# A nanobody against a Salinicoccus DUF1871 family protein

The surface covered by this nanobody, on a DUF1871 family protein from Salinicoccus, was formed by two stretches of chain: a loop running into a helix, and a helix running out into a loop. Each presented a phenylalanine with acidic residues nearby.

Target sequence: MSPEAGIELYRLISDWNPLQLQAGFDYDPEIYDAISAIYESDDVHVVSRAIQEIFNQSFETVIPLAEIDPMTEQALVLKRLYNDA

Starting nanobody: QVQLQESGGGLVEAGGSLRLSCLGSGLTSSIAIVGWFRQAPGKEREFVASIRTRSDYTNYADSVKGRFTISRDNAKNTVYLQMSSLKPEDTAVYYCAGLLRTGGYVWGQGTQVTVSS

Folding the sequences together gives this model.
Amino acid sequence: MSPEAGIELYRLISDWNPLQLQAGFDYDPEIYDAISAIYESDDVHVVSRAIQEIFNQSFETVIPLAEIDPMTEQALVLKRLYNDA
Amino acid sequence: QVQLQESGGGLVEAGGSLRLSCLGSGLTSSIAIVGWFRQAPGKEREFVASIRTRSDYTNYADSVKGRFTISRDNAKNTVYLQMSSLKPEDTAVYYCAGLLRTGGYVWGQGTQVTVSS
């Protein structure tokens, strides 16, 4: 993974902010796990389910796949962009 | 139903120490992240430190790194902020806040910390 891809993926997921965190609270553990999931599959549904489980393990909150899928699609575009450059 | 209450504030000389406590019924079961925030007169509320209730992950504002330590005792439903090497600029009302697992936040009423020079 290029450093630039990592920075952009971190920003994407942090800005998505599904639980509406106050400034200073962060998702760093979940973001890094989500990035790993993004690099393990190109299938939007597989990645979105993995991200759902990451947040459920941390927060006991099941984020609907309909809220995750658009973010996952953007993440997979970013992954391809930096890998295929 | 979940309520947070801070304690441990007071007047302390520069270079001194204080420990703040944040007590919350159902803290571990209902709250995913506990944080400390502070607000000095005429300033906006700012983040100080946070801790997850079910892991060892912590985060600190740069201004307090190395001087403040956040910790928890889940059996007592309490989160602590150990403040050391206190400076006059640490003077503020300190608030405990929690991210509810159901979404949204609970806030304590605040405790005054005053650091004299």

All structures and binding outcomes here were computed, and none was measured. Numbering is sequential along each chain and follows no antibody scheme; residues belong to the binder unless marked as the target's.

At the start, Ile33, Phe37, Phe47, Ser50 and Tyr105 surrounded target Phe25, while Ala32, Ile33, Arg52 and Leu99 met target Phe59. In CDR2, Arg52 and Arg54 formed salt bridges with target Glu30 and Glu60, respectively, and Tyr57 and Asn59 hydrogen-bonded to target Asp26.

## Serine 55 to threonine, leucine 100 to arginine

For these replacements, the predicted consequence was weaker binding. Neither position, in CDR2 and CDR3 respectively, touched the target steadily before or after. Ile33 gained contact with target Leu21, but Arg101 lost its backbone hydrogen bond to target Thr61, suggesting an indirect effect on CDR3.

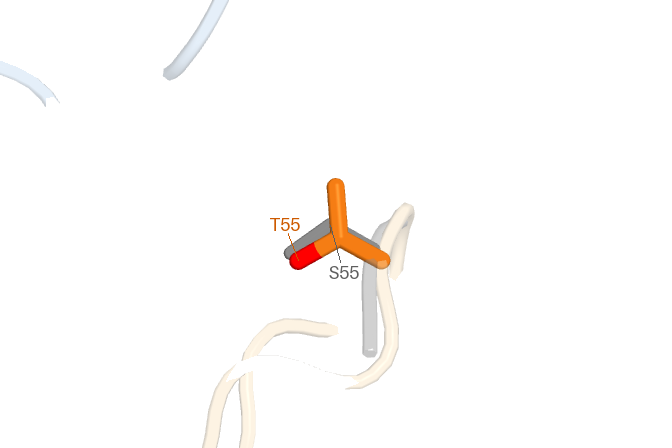
Serine 55 to threonine, with no target residue near enough to draw; close-ups show old side chains gray, new ones orange and target residues blue. Throughout, dashed lines are the polar contacts of just the one model drawn; the text follows the consensus of the predictions, so the two can differ.

## Arginine 52 to histidine, asparagine 59 to leucine

The computed outlook for this CDR2 pair was strongly negative, with no reliable placement on the target. Histidine, shorter and mostly neutral, probably could not reproduce the salt bridge to target Glu30, and leucine's side chain cannot make asparagine's hydrogen bonds to target Gly24 and Asp26.

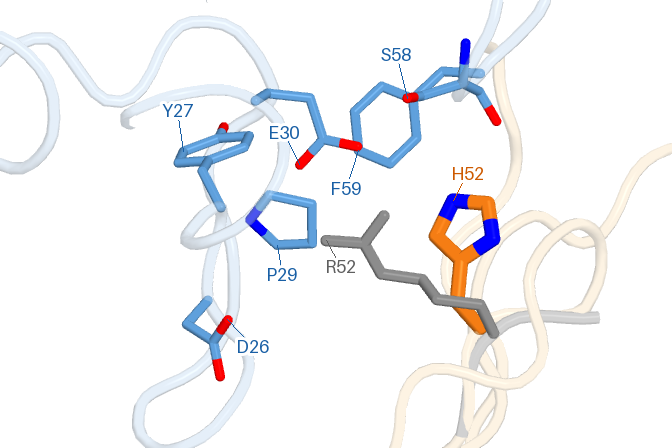
Arginine 52 to histidine, superposed on the earlier pose, near target Asp26 and Glu30.

## Isoleucine 33 to aspartate, glycine 35 to methionine

This CDR1 variant was predicted to bind far more weakly than the current lead, and yielded no dependable complex. Aspartate put a charge where isoleucine had touched both target phenylalanines. Methionine may also have crowded target Phe25, which Gly35 had only grazed.

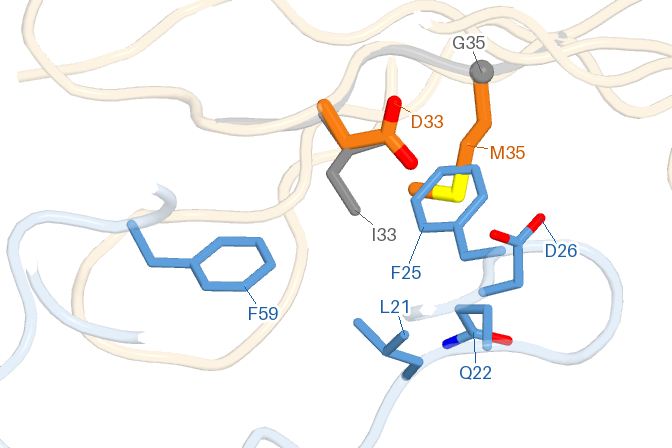
Isoleucine 33 to aspartate and glycine 35 to methionine, superposed on the earlier pose, near target Phe25 and Phe59.

## Arginine 54 to asparagine, asparagine 59 to histidine

With these replacements, modelled binding held about level. Asn54 traded the salt bridge with target Glu60 for hydrogen bonds to the backbone of target Gln57 and Ser58. His59 rested against target Asp26 without asparagine's hydrogen bonds. Gains may have offset losses, and the starting design remained the current lead.

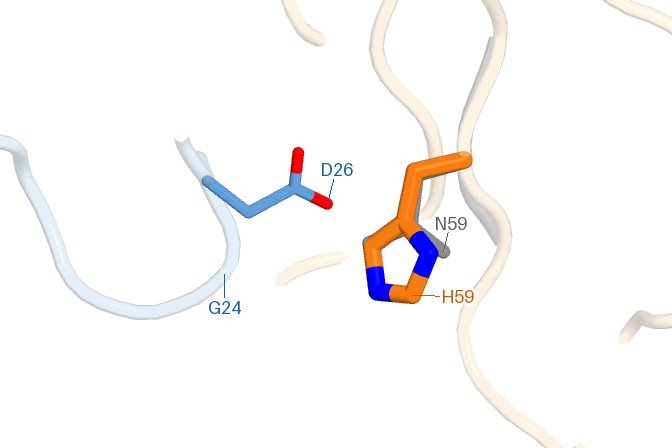
Asparagine 59 to histidine, beside target Gly24 and Asp26.

## Aspartate 56 to threonine, threonine 102 to glycine

The predicted outlook here was positive, and both replacements were carried forward. Thr102 in CDR3 had made no steady contact, whereas Gly102 formed a backbone-to-backbone hydrogen bond with target Phe59; Arg101 meanwhile lost its bond to target Thr61. Glycine's conformational freedom plausibly allowed the new geometry. Position 56 stayed clear of the target, though removing a negative charge near an acidic surface may also have helped.

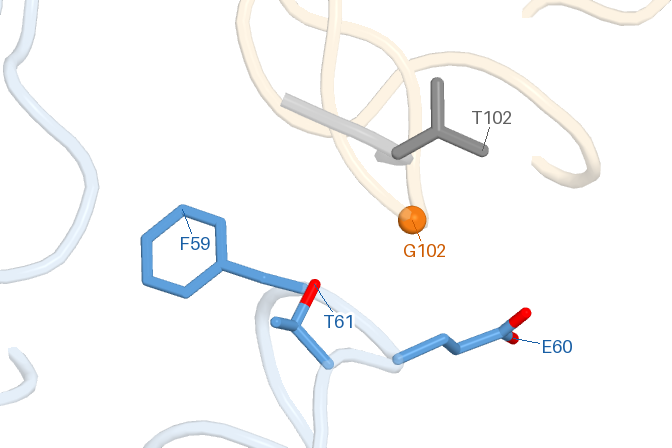
Threonine 102 to glycine, beside target Phe59, Glu60 and Thr61.

## Serine 50 to methionine, arginine 52 to asparagine

This variant was a far weaker binder than the current lead in the prediction, which could not place it confidently. Methionine may have been too large for serine's place against target Phe25, and asparagine lacked the reach and charge that arginine had offered target Glu30.

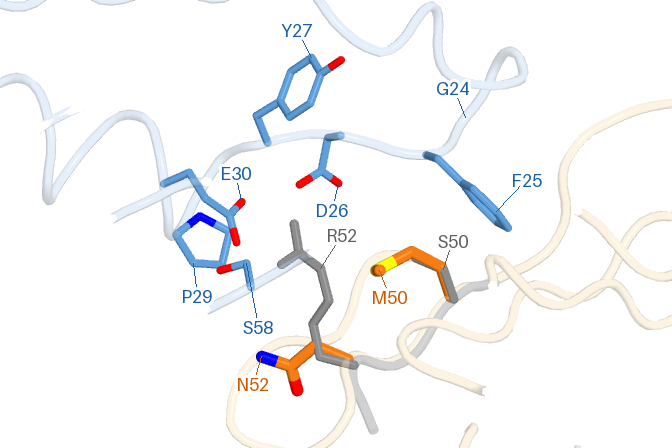
Serine 50 to methionine and arginine 52 to asparagine, superposed on the earlier pose, near target Phe25 and Glu30.

## Threonine 28 to valine, glycine 102 to threonine

The consequence of these replacements was a steep fall in predicted binding. Position 28 in CDR1 made no steady contact either way. With threonine back at 102, the backbone bond to target Phe59 disappeared, Leu99 moved from that ring to target Leu21, and Arg101 exchanged a hydrogen bond to target Ser58 for a salt bridge with target Glu60. CDR3 apparently sat less favorably.

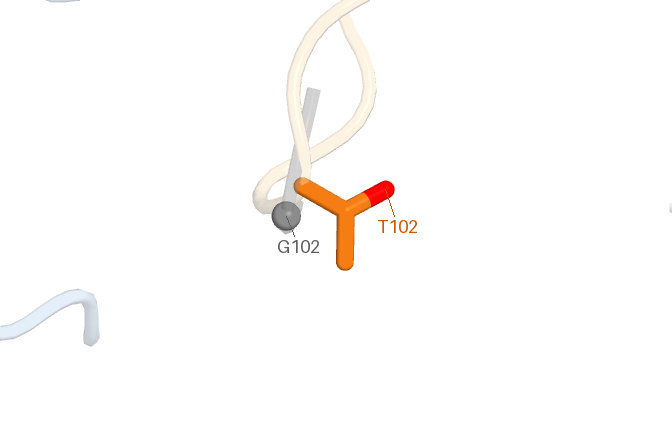
Glycine 102 to threonine, with the old binder superposed on the new pose and no target residue near enough to draw.

## Leucine 99 to isoleucine, arginine 101 to glutamate

The modelled outlook for this CDR3 pair was much poorer. Ile99 touched target Leu21 and Phe25 in place of target Phe59. Glu101 lost the hydrogen bond to target Ser58 and brought a negative charge close to target Glu60, a likely source of repulsion.

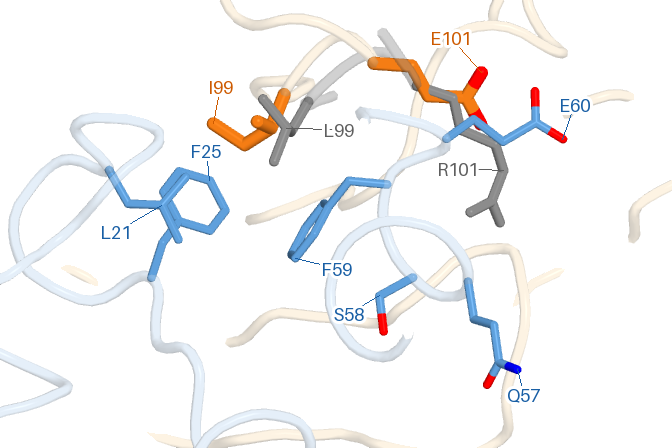
Leucine 99 to isoleucine and arginine 101 to glutamate, near target Phe25, Phe59 and Glu60.

## Alanine 32 to histidine, arginine 52 to tyrosine

This variant was expected to bind much more weakly than the current lead. His32 gained a hydrogen bond to the backbone of target Phe59, while Gly102 lost its own. Tyr52 kept the bond to the backbone of target Asp26 but offered target Glu30 a neutral hydrogen bond, perhaps a poor substitute for the salt bridge.

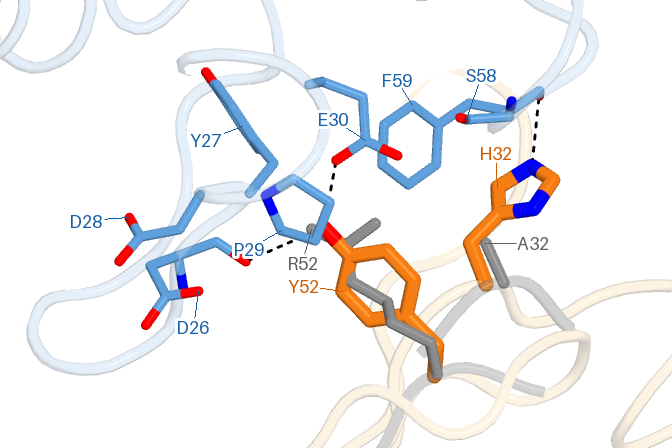
Alanine 32 to histidine and arginine 52 to tyrosine, near target Asp26, Glu30 and Phe59.

## Leucine 99 to methionine, tyrosine 105 to methionine

With these CDR3 replacements, predicted binding improved, and both joined the current lead. Where Leu99 had touched only target Phe59, Met99 also reached target Leu19, Leu21 and Phe25. Its flexible, unbranched chain seemed suited to spanning this hydrophobic patch. Met105 stayed against target Gln22 and Phe25 without tyrosine's hydrogen bond, and Asn59 lost its bond to target Gly24, so better packing may have outweighed polar losses.

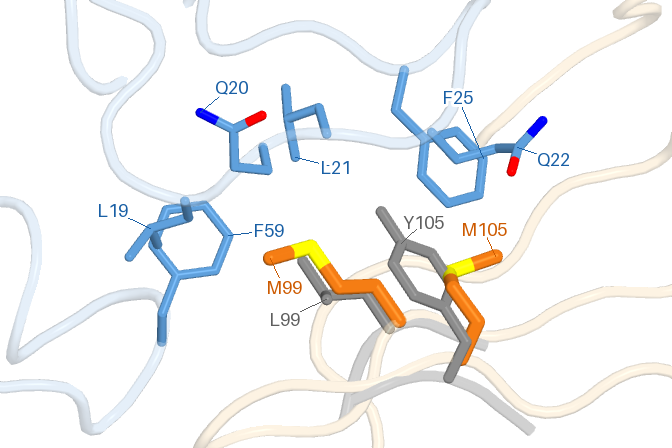
Leucine 99 and tyrosine 105 to methionine, near target Leu19, Leu21, Gln22, Phe25 and Phe59.

## Arginine 52 to tyrosine, glycine 102 to serine

The computed outlook for this pair was strongly unfavorable. Tyr52 again replaced the salt bridge to target Glu30 with a hydrogen bond, and Ser102, though small, lost the backbone bond to target Phe59. New hydrogen bonds from Arg101 to target Phe59 and Thr61 apparently did not compensate.

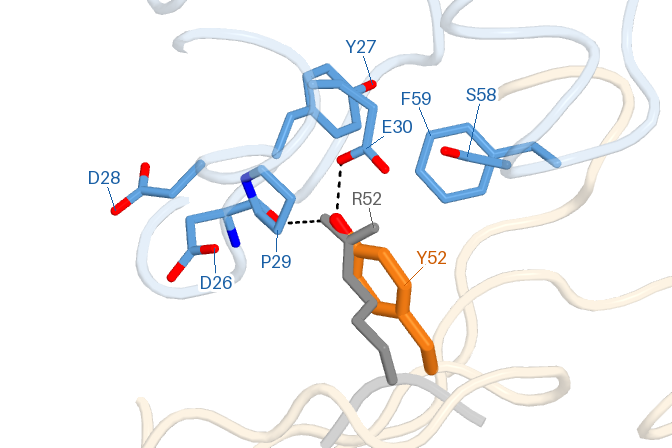
Arginine 52 to tyrosine, beside target Pro29, Glu30 and Phe59.

## Alanine 32 to aspartate, tyrosine 57 to threonine

This variant was modelled as a far weaker binder than the current lead. Thr57 still touched target Pro29 but lost tyrosine's packing and hydrogen bonds with target Asp26 and Asp28. Asp32 set a charge against target Phe59, probably at a cost in desolvation. The nanobody shifted, and Gly102 lost its backbone bond.

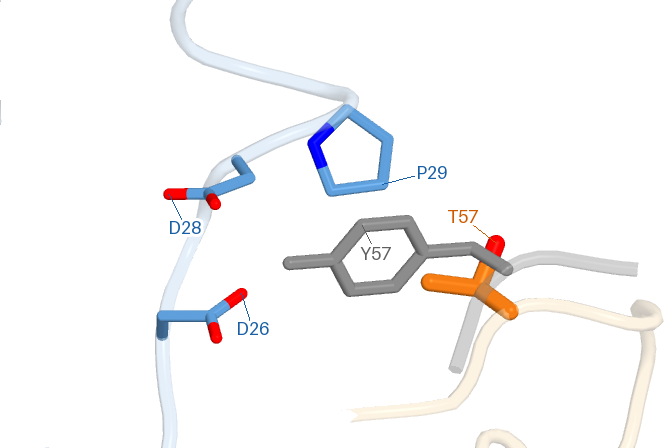
Tyrosine 57 to threonine, beside target Asp26, Asp28 and Pro29.

## Methionine 99 to leucine, arginine 101 to valine

Following these replacements, predicted binding worsened. Leu99 kept most of the hydrophobic patch but no longer reached target Leu19. Val101 stayed against target Glu60 while losing target Ser58 and Phe59. Shorter reach at either position, or the missing positive charge, could have been responsible.

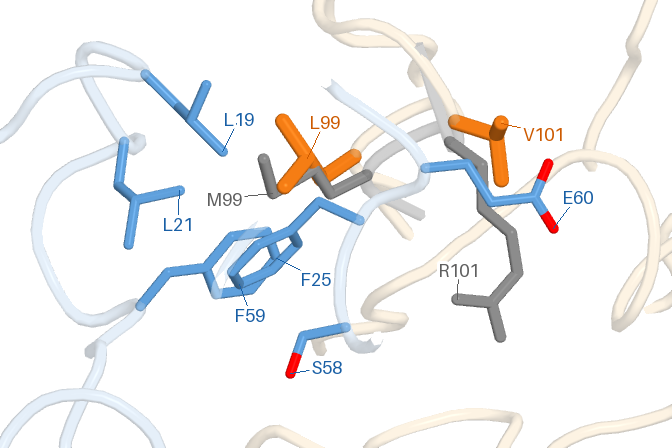
Methionine 99 to leucine and arginine 101 to valine, near target Leu19, Phe59 and Glu60.

## Arginine 52 to valine, arginine 101 to leucine

The predicted outlook was far worse for this pair, and no trustworthy binding mode emerged. The arginines had faced target Glu30 and Glu60, and hydrocarbon side chains presumably made poor partners for those carboxylates.

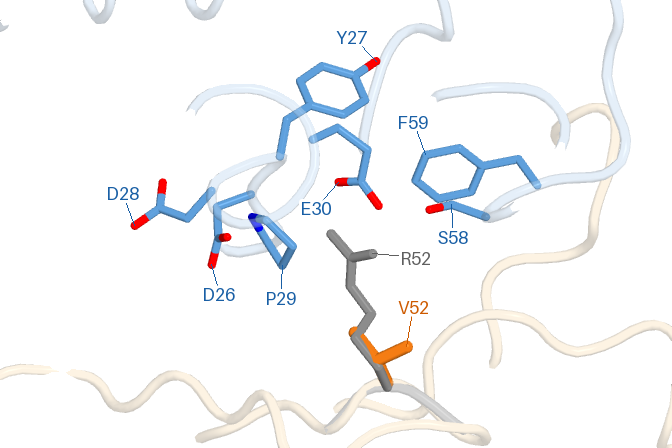
Arginine 52 to valine, superposed on the earlier pose, near target Asp26 and Glu30.

## Glycine 102 to asparagine, methionine 105 to tyrosine

This variant was computed to bind more weakly than the current lead. Tyr105 recovered its hydrogen bond to the backbone of target Gln22 and touched target Leu21, and Arg101 bonded to target Thr61. Asn102, however, lost the backbone bond to target Phe59, which may have mattered more.

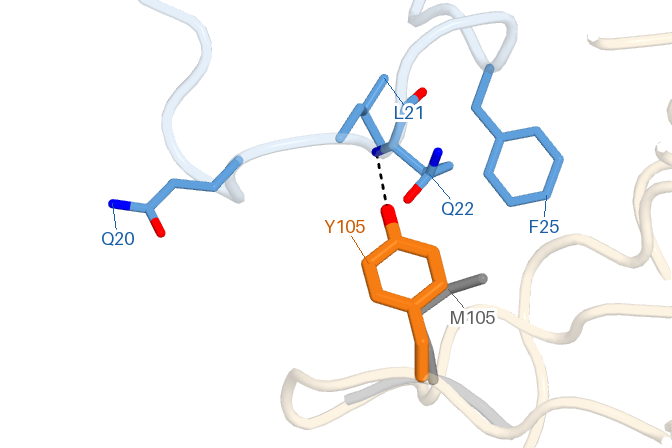
Methionine 105 to tyrosine, beside target Leu21, Gln22 and Phe25.

## Arginine 52 to asparagine, glycine 102 to histidine

These replacements sharply reduced predicted binding and left the nanobody's position uncertain. They removed both the arginine paired with target Glu30 and the glycine bonded to target Phe59, plausibly loosening CDR2 and CDR3 together.

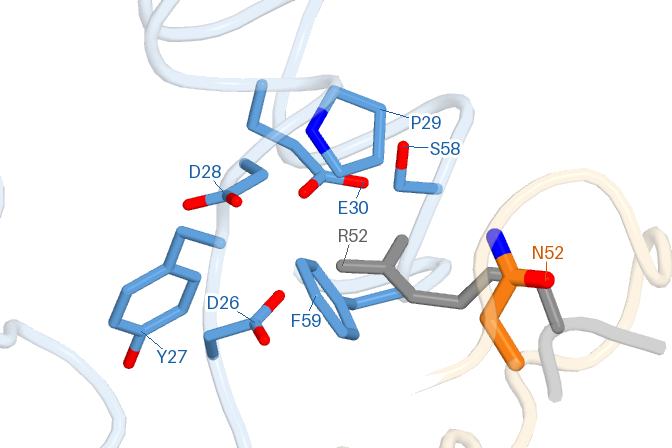
Arginine 52 to asparagine, near target Asp26, Pro29 and Glu30.

## Glycine 35 to leucine, arginine 54 to glycine

The modelled outlook here was strongly negative, with no convincing complex. Gly54 could not form the salt bridge to target Glu60, although the earlier Asn54 variant had tolerated that loss. Leucine crowding target Phe25 was therefore a reasonable suspect, as methionine at 35 had been, but neither was tested alone.

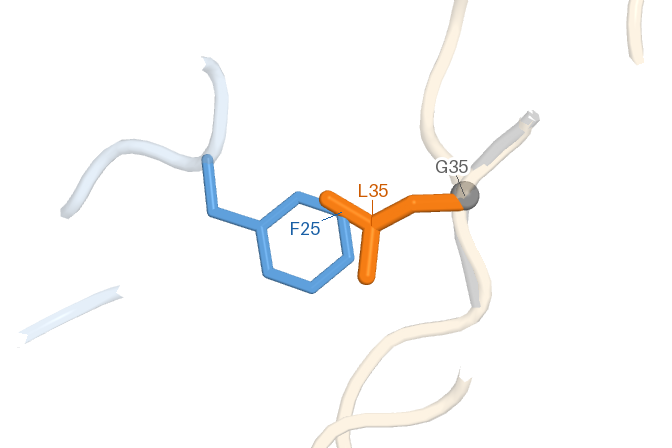
Glycine 35 to leucine, superposed on the earlier pose, beside target Phe25.

## Methionine 99 to asparagine, arginine 101 to threonine

This variant was predicted to be a much weaker binder than the current lead. Asn99 kept target Leu21 and Phe25 but lost target Leu19 and Phe59, seeming too short and polar for the patch. Thr101 exchanged arginine's contacts for a backbone bond to target Thr61, and Gly102 let go of target Phe59.

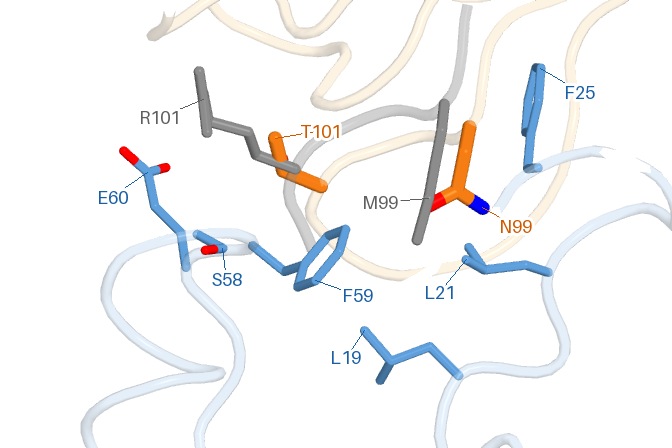
Methionine 99 to asparagine and arginine 101 to threonine, near target Leu19, Phe59 and Glu60.

## Serine 50 to glutamine, glycine 102 to leucine

For these replacements, the computed consequence was a large loss of binding. Gln50 remained against target Phe25 and added hydrogen bonds to target Gly24 and Asp26. Yet Leu102 lost the backbone bond to target Phe59, and Met99 slipped off target Leu19. The disturbance of CDR3 probably outweighed the new bonds.

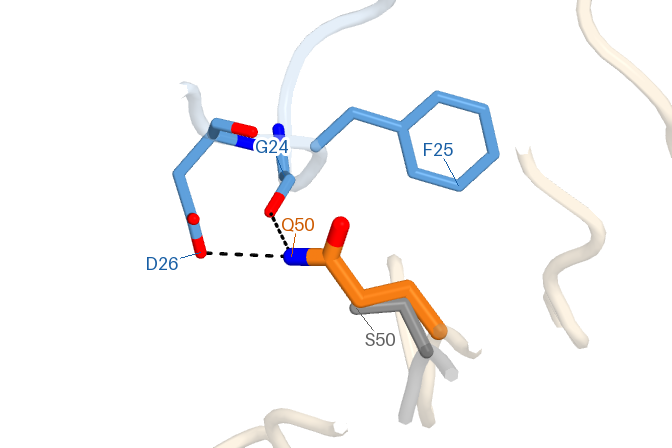
Serine 50 to glutamine, beside target Gly24, Phe25 and Asp26.

## The final design and what this target wants

The best design carried aspartate 56 to threonine, leucine 99 to methionine, threonine 102 to glycine and tyrosine 105 to methionine. It was predicted to bind far better than the start, with a confidently modelled interface.

Final sequence: QVQLQESGGGLVEAGGSLRLSCLGSGLTSSIAIVGWFRQAPGKEREFVASIRTRSTYTNYADSVKGRFTISRDNAKNTVYLQMSSLKPEDTAVYYCAGMLRGGGMVWGQGTQVTVSS

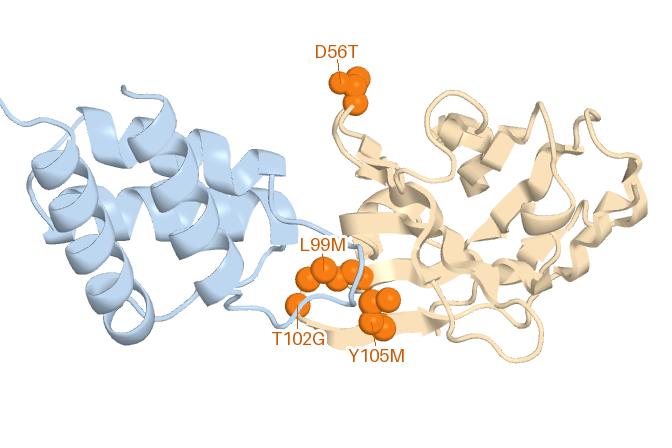
The final complex, with the target pale blue, the binder pale orange and side chains differing from the start as orange spheres.

Because replacements came in pairs, individual preferences remain inferences. The predictions favored a hydrophobic center, with Ile33, Phe37, Phe47 and Met105 around target Phe25, and a long, flexible Met99 spanning target Leu19, Leu21, Phe25 and Phe59. Small residues at 32, 35 and 50 appeared to suit the space beside those rings.

Around that center, they favored Arg52 against target Glu30, Tyr57 along target Asp26 and Asp28, and Arg101 beside target Glu60; positions 54 and 59 tolerated a different polar pair. At 102, only glycine made the backbone bond to target Phe59, and every variant replacing it fared worse.

The predictions argued against acidic side chains at 32, 33 or 101, bulk at 35, and giving up Arg52 or Gly102, even in exchange for additional hydrogen bonds elsewhere.